Q: One leucine in a loop of the target has four binder side chains gathered around it. The target is a LacI family DNA-binding transcriptional regulator from Streptomyces mirabilis, and the binder is a 67-residue minibinder.

Target: MDRPMSGISVGCVMSDNASGVGMAFHHLHQHGHRRIAYIGDSERVFSGRERAAAFRAALGAHGEAVEGLVHPGEITTERVAAALDTALRGPDPATALVTGNMDTTLAVLRHLGPQTASRLALVGFDEVPLSDLLQPALTVIAQQTSEIGQTAVELLRARIADPGRPVQTVIVPVTLKVRGSGEVRA

Starting binder: SLSKKEKKKIKKQIEKLYKKLAKEVKKHKKSGGSAKTSKKIQELIFEIFDYMAIYIISEKEDLNKLN

Predicted complex (target, then binder):
């Protein structure tokens, strides 16, 4: 057995990371964006790796080079600031951003402040506290955390009852919740 | 990273800001959605986000030190 199932918060169950990132990208593309940037967690974390890979694939499918647009890494003030500067400034800046988890979204919003953030086309992976009060409210890819937890308990019980069972991986769908920030047009 | 005492202080500050935010939301409704209350609501939310981000980054730094 090679790797633990990193990115699975509760054992052998995980969100559909690739589909979620694809939905976020497609949504922004449908609103006229072409150069769309990604900032997310380190690729040492399974979900961070899978989401970054899915975003690179989305860029490639739309004929965009990944250079300067895909920024996985440890979530620090300095790295988020540098990623935003690279992605949003320069001669051919990104016009929209996908953030790879709640922690990254908070760091991005903190860095930009309310005026700059309100003008950015933004889709966050994960819910963010107070998102319904933002102007615009935050469009997100929502994980089904209750269903993930329930499924993990069910898988654990099945393994206890039959320890010889093959390892199962359950992919739980994610949903796009349209609220305003992802609908800012290019 | 933050000490246990500093983390407790941050949580208390967030609670204080949530109370201010709730009050400003009530003012916003009463005013029929005035620009002044709208701006203050956004400032309060982003102040809350600042404290949340500081806390979260400190938690991640602590986890990295365990490696």
């Amino acid at each position: 057995m090679d790797r633990p199932m990193s990115g699975i918060s509760v054992g052998c169950v995980m969100s559909d990371n690739a589909s979620g990132v694809g939905m976020a990208f497609h949504h922004l593309h449908q609103h006229g964006h072409r150069r769309i940037a990604y900032i997310g967690d380190s690729e040492r974390v399974f979900s961070g790796r899978e989401r970054a890979a899915a975003f690179r694939a989305a860029l490639g499918a739309h004929g965009e080079a990944v250079e300067g647009l895909v920024h996985p890494g440890e979530i620090t003030t300095e790295r988020v600031a540098a990623a935003l500067d690279t992605a949003l400034r320069g001669p051919d800046p990104a016009t929209a951003l996908v953030t790879g988890n709640m922690d990254t979204t908070l760091a991005v919003l903190r860095h930009l402040g309310p005026q700059t953030a309100s003008r950015l086309a933004l889709v966050g992976f994960d819910e963010v506290p107070l998102s319904d009060l933002l102007q615009p409210a935050l469009t997100v890819i929502a994980q089904q955390t209750s269903e993930i937890g329930q499924t993990a308990v069910e898988l654990l019980r099945a393994r206890i009852a039959d320890p010889g069972r093959p390892v199962q991986t359950v992919i739980v769908p994610v949903t796009l919740k349209v609220r305003g920030s992802g609908e800012v047009r290019a | 990273s933050l000490s246990k005492k500093e983390k407790k202080k941050i949580k208390k500050q967030i609670e204080k800001l949530y109370k201010k935010l709730a009050k400003e939301v009530k003012k916003h409704k009463k005013s029929g959605g005035s620009a002044k209350t709208s701006k203050k609501i956004q400032e309060l939310i982003f102040e809350i986000f600042d404290y949340m981000a500081i806390y979260i980054i400190s938690e991640k730094e602590d986890l990295n030190k365990l490696n």

How do they fit together?

A: Every structure and binding outcome here is a computational prediction, not a measurement. That leucine is target L130, surrounded by Y18 and L21 from binder helix 1 and I45 and I48 from helix 2. Helix 2 supplies the rest of the interface, running along that loop and across the target helix bearing D103, L106, L109 and R110. Each round makes one swap in the parent, meaning the best binder so far.

Q: Is Y18->F likely to reinforce the interaction with the target?

A: No, it is predicted to undermine it badly, so Y18 stays. Both rings rest against target L130, and the swap removes only a hydroxyl. The contacts don't explain so large a loss.

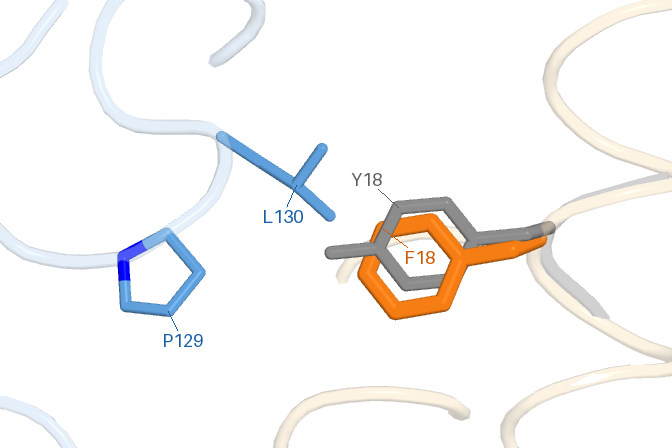
Y18->F beside target P129 and L130, with the old side chain gray, the new one orange and target residues blue. In every panel, a dashed line is a polar contact in that particular model; the text goes by what most predictions agree on, which may be fewer bonds.

Q: Is the F46->W variant a stronger binder than the parent?

A: Yes, it is predicted to be stronger, and it becomes the parent. Either ring reaches from helix 2 to target L109, G113, P114, A117 and L134. Nearby, binder F49 gains contact with target S131, and binder M52 and A53 with target L106. The larger indole may fill this nonpolar patch better and settle the helix against the target.

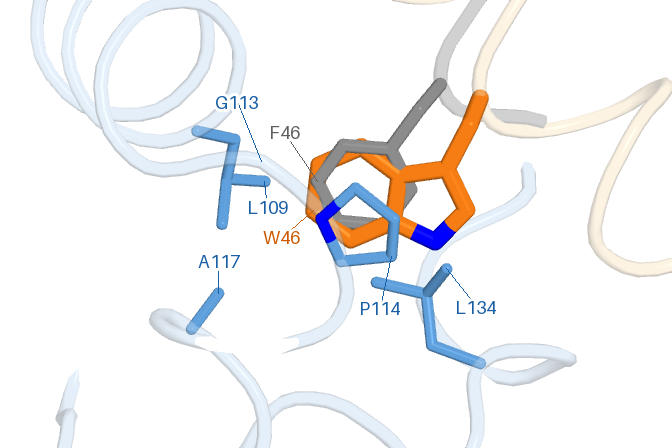
F46->W among target L109, G113, P114, A117 and L134.

Q: How does W46->Y alter the interaction?

A: The predicted interaction is greatly diminished, and W46 is kept. Where tryptophan lies against the patch around target P114, the tyrosine variant cannot be placed with confidence. Since phenylalanine also fits here, the likely trouble is a polar hydroxyl in greasy surroundings.

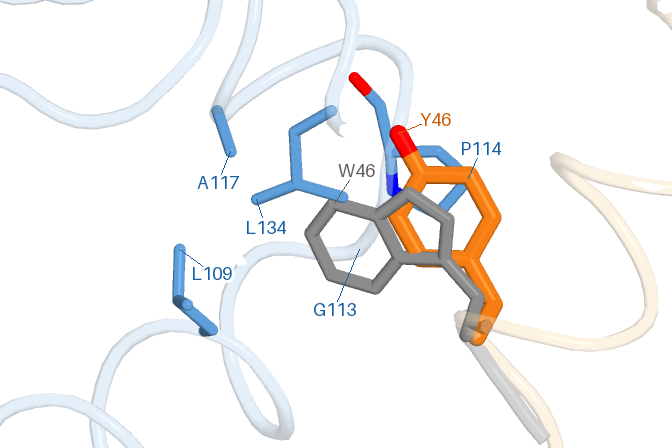
W46->Y laid onto the parent's pose, with target L109, G113, P114, A117 and L134.

Q: Should F49->H reinforce the interaction?

A: No, it is expected to undermine it severely, so the parent stands. F49, midway along helix 2, nestles among target L106, L109, V128, L130, S131 and L134. With histidine, no reliable bound arrangement emerges. A smaller, more polar ring probably suits this leucine-rich pocket poorly.

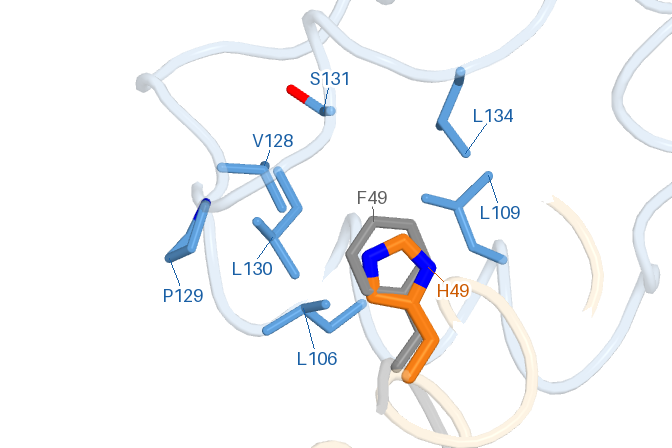
F49->H overlaid on the parent's pose, near target L106, L109, V128 and L134.

Q: Does the Q42->V variant bind more strongly than the parent?

A: No, it is modelled as weaker and is dropped. Q42 on helix 2 hydrogen-bonds to the backbone of target L133 and leans on Q135, whereas valine only grazes the two. Its short side chain cannot form that bond, which plausibly accounts for the loss.

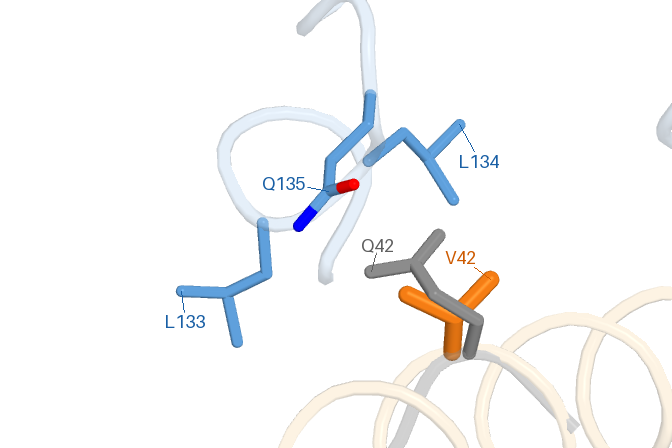
Q42->V beside target L133, L134 and Q135.

Q: What does M52->F do to the interaction?

A: It sharply diminishes the computed interaction, so M52 remains. The methionine on helix 2 touches both target L106 and P129, while phenylalanine keeps only L106. A flexible chain may bridge the target's helix and loop in a way that a rigid ring cannot.

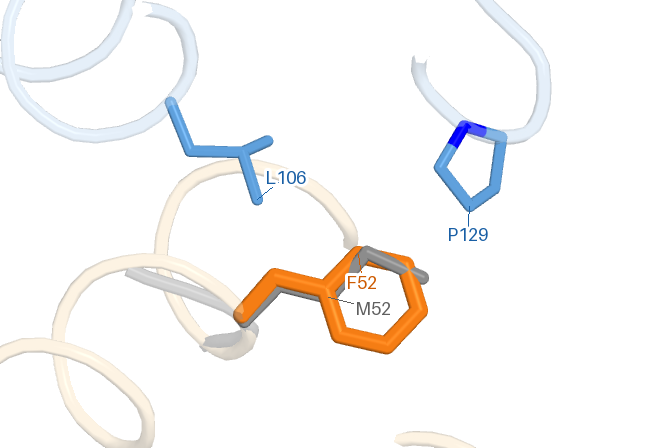
M52->F with target L106 and P129.

Q: Is I57->M likely to reinforce the interaction?

A: No, the prediction leaves it about as is, and the parent is unchanged. I57 on helix 2 merely brushes target I75, T76 and T77. Methionine settles against them, but binder M52 loses contact with target L106, so gain and loss may cancel.

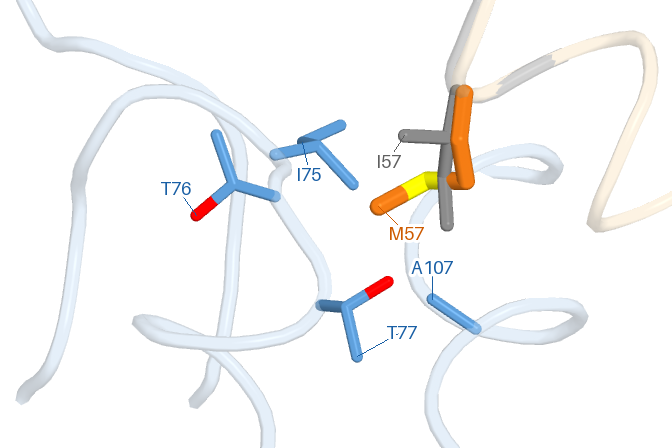
I57->M near target I75, T76, T77 and A107.

Q: Is the F49->W variant a stronger binder than the parent?

A: No, it is predicted to be roughly equivalent, and F49 stays. Tryptophan keeps most of the pocket contacts, trades target L130 for L138, and hydrogen-bonds to the backbone of target P129. Meanwhile binder K60 loses its salt bridge to target D41. The pocket seems to accept a larger hydrophobic ring without rewarding it.

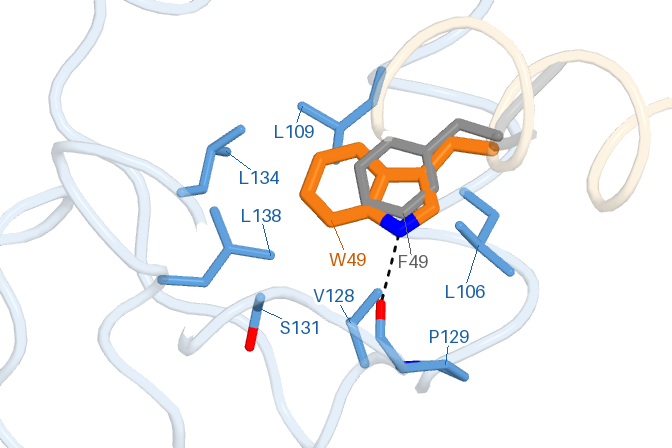
F49->W among target L106, L109, P129, L134 and L138.

Q: How does I57->H change the interaction?

A: The modelled interaction is greatly diminished, so I57 is retained. Of isoleucine's faint contacts with target I75, T76 and T77, histidine keeps only the first. Binder M52 also loses target L106, and binder I56 and K60 no longer pack against target D103. The polar ring may disturb how this stretch of helix sits.

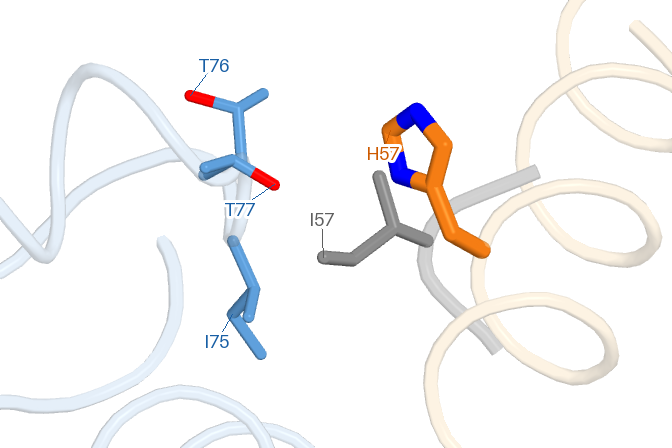
I57->H beside target I75, T76 and T77.

Q: Would I54->P reinforce the interaction?

A: No, it is expected to leave it much as is, and the swap is not carried forward. Both residues touch target R110. Binder I57 gains packing on target I75 and T76, while binder F49 loses target V128, L130 and S131. Proline often bends a helix, and here it may shift the contacts of helix 2 at little net cost.

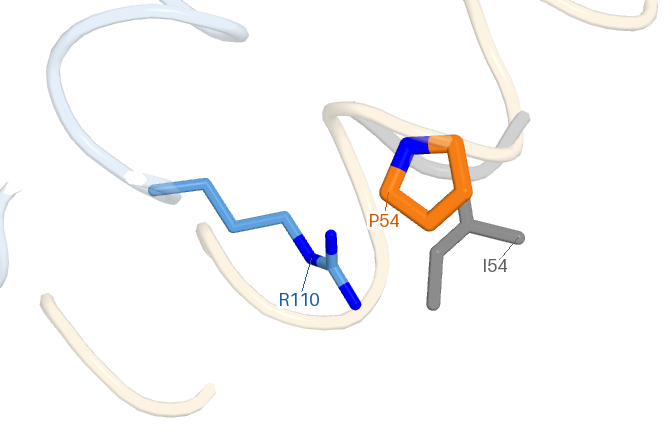
I54->P next to target R110.

Q: Does the Q42->R variant bind more tightly than the parent?

A: No, it is predicted to be far weaker, so Q42 stays. Glutamine bonds to the backbone of target L133, but the arginine variant has no dependable placement from which to read contacts. Taken with valine, this suggests that the site prefers a neutral hydrogen-bonding group at glutamine's reach.

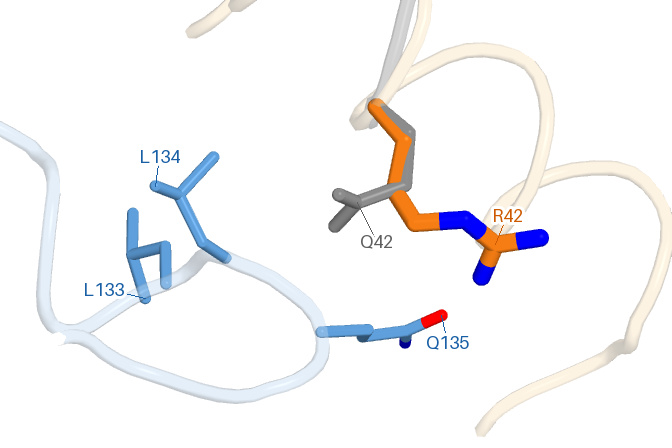
Q42->R superimposed on the parent's pose, with target L133, L134 and Q135.

Q: How does D50->W alter the interaction?

A: The predicted interaction is diminished, and D50 is kept. The aspartate on helix 2 lies against target R110 and forms a salt bridge with it. Tryptophan still touches the arginine, but its bulk apparently does not make up for the lost charge pairing.

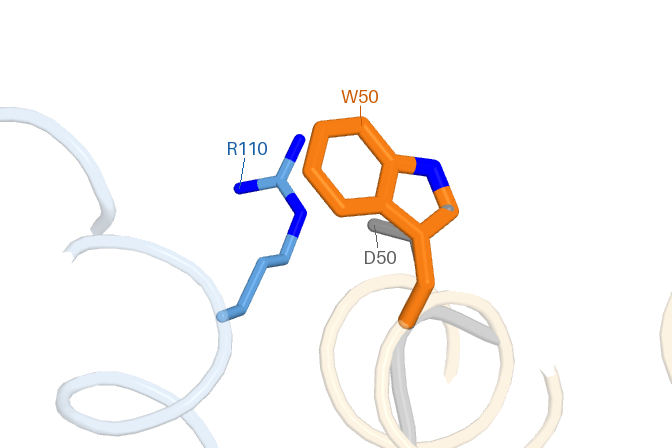
D50->W beside target R110.

Q: Is K60->L likely to reinforce the interaction?

A: Yes, it is predicted to, and this variant becomes the parent, still carrying W46. K60, late in helix 2, forms salt bridges with target D41 and D103 and contacts I75. Leucine gives up both bridges but still rests on I75 and D103. A nonpolar side chain may suit I75 better, and salt bridges near solvent often contribute little, though the contacts alone don't show why this helps.

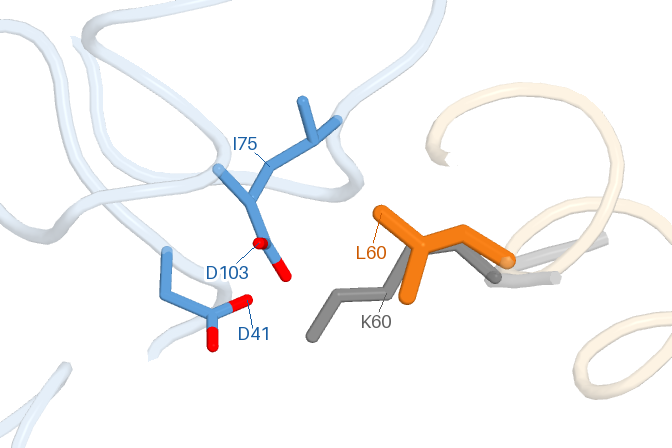
K60->L with target D41, I75 and D103.

Q: Is the N64->P variant a stronger binder than this parent?

A: No, it is computed to be much weaker and is set aside. N64, near the end of helix 2, hydrogen-bonds to target E74, while proline makes no lasting contact with the target. The lost bond probably matters, and proline may also distort the helix end.

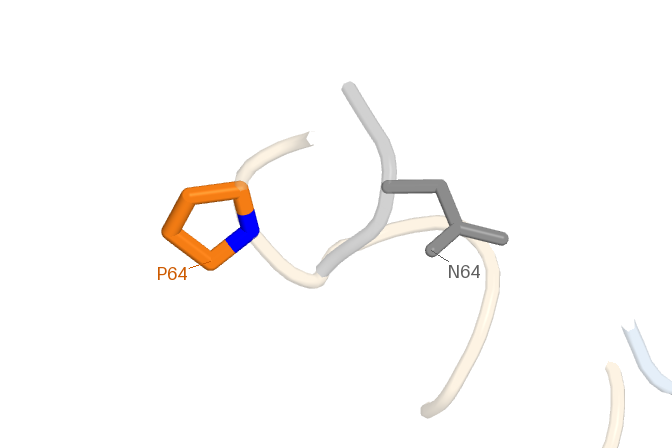
N64->P with the parent laid onto the variant's pose, and no target residue near enough to draw.

Q: What does F49->N do to the interaction?

A: The predicted interaction is heavily diminished, so F49 remains. Phenylalanine occupies the pocket lined by target L106, L109, V128 and L134, whereas the asparagine variant yields no trustworthy complex. As with histidine, a smaller polar side chain seems unable to replace a large hydrophobic ring.

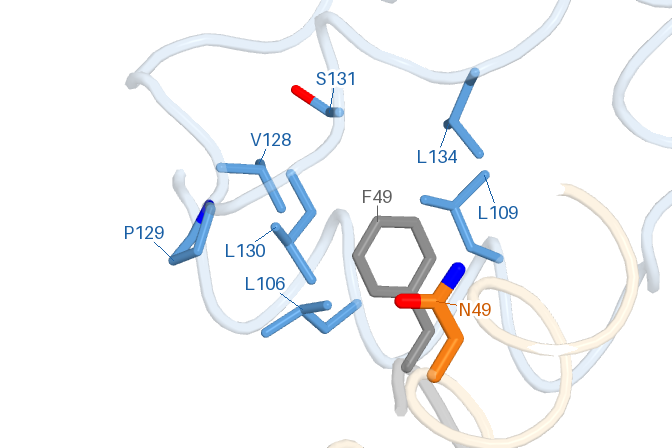
F49->N laid onto the parent's pose, near target L106, L109, V128 and L134.

Q: Which design comes out best overall?

A: The one carrying F46->W and K60->L. It is predicted to bind far better than the start, and its interface is modelled with confidence.

Final binder: SLSKKEKKKIKKQIEKLYKKLAKEVKKHKKSGGSAKTSKKIQELIWEIFDYMAIYIISELEDLNKLN

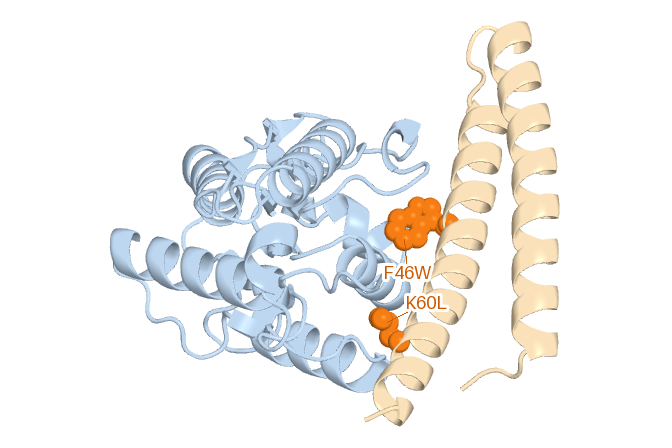
The whole final complex, with the target pale blue, the binder pale orange, and binder W46 and L60 as orange spheres.

Q: What does this target want from a binder?

A: The predictions favor a helix that lays large hydrophobic rings between target L106 and L109 on one side and the V128 to L134 stretch on the other. Tryptophan does best among the residues tried at binder position 46, and phenylalanine or tryptophan serves at 49. Beside them, the predictions prefer flexible M52 against target L106 and P129, and tyrosine at 18 against target L130.

Around that core, they favor specific polar pairings: binder Q42 with the backbone of target L133, binder D50 with target R110, and binder N64 with target E74. At binder position 60, however, leucine against target I75 is preferred to a salt-bridging lysine.

They disfavor tyrosine at 46, smaller polar side chains at 49, phenylalanine at 18 or 52, histidine at 57, valine or arginine at 42, tryptophan at 50 and proline at 64. Methionine at 57 and proline at 54 are tolerated but bring no predicted gain.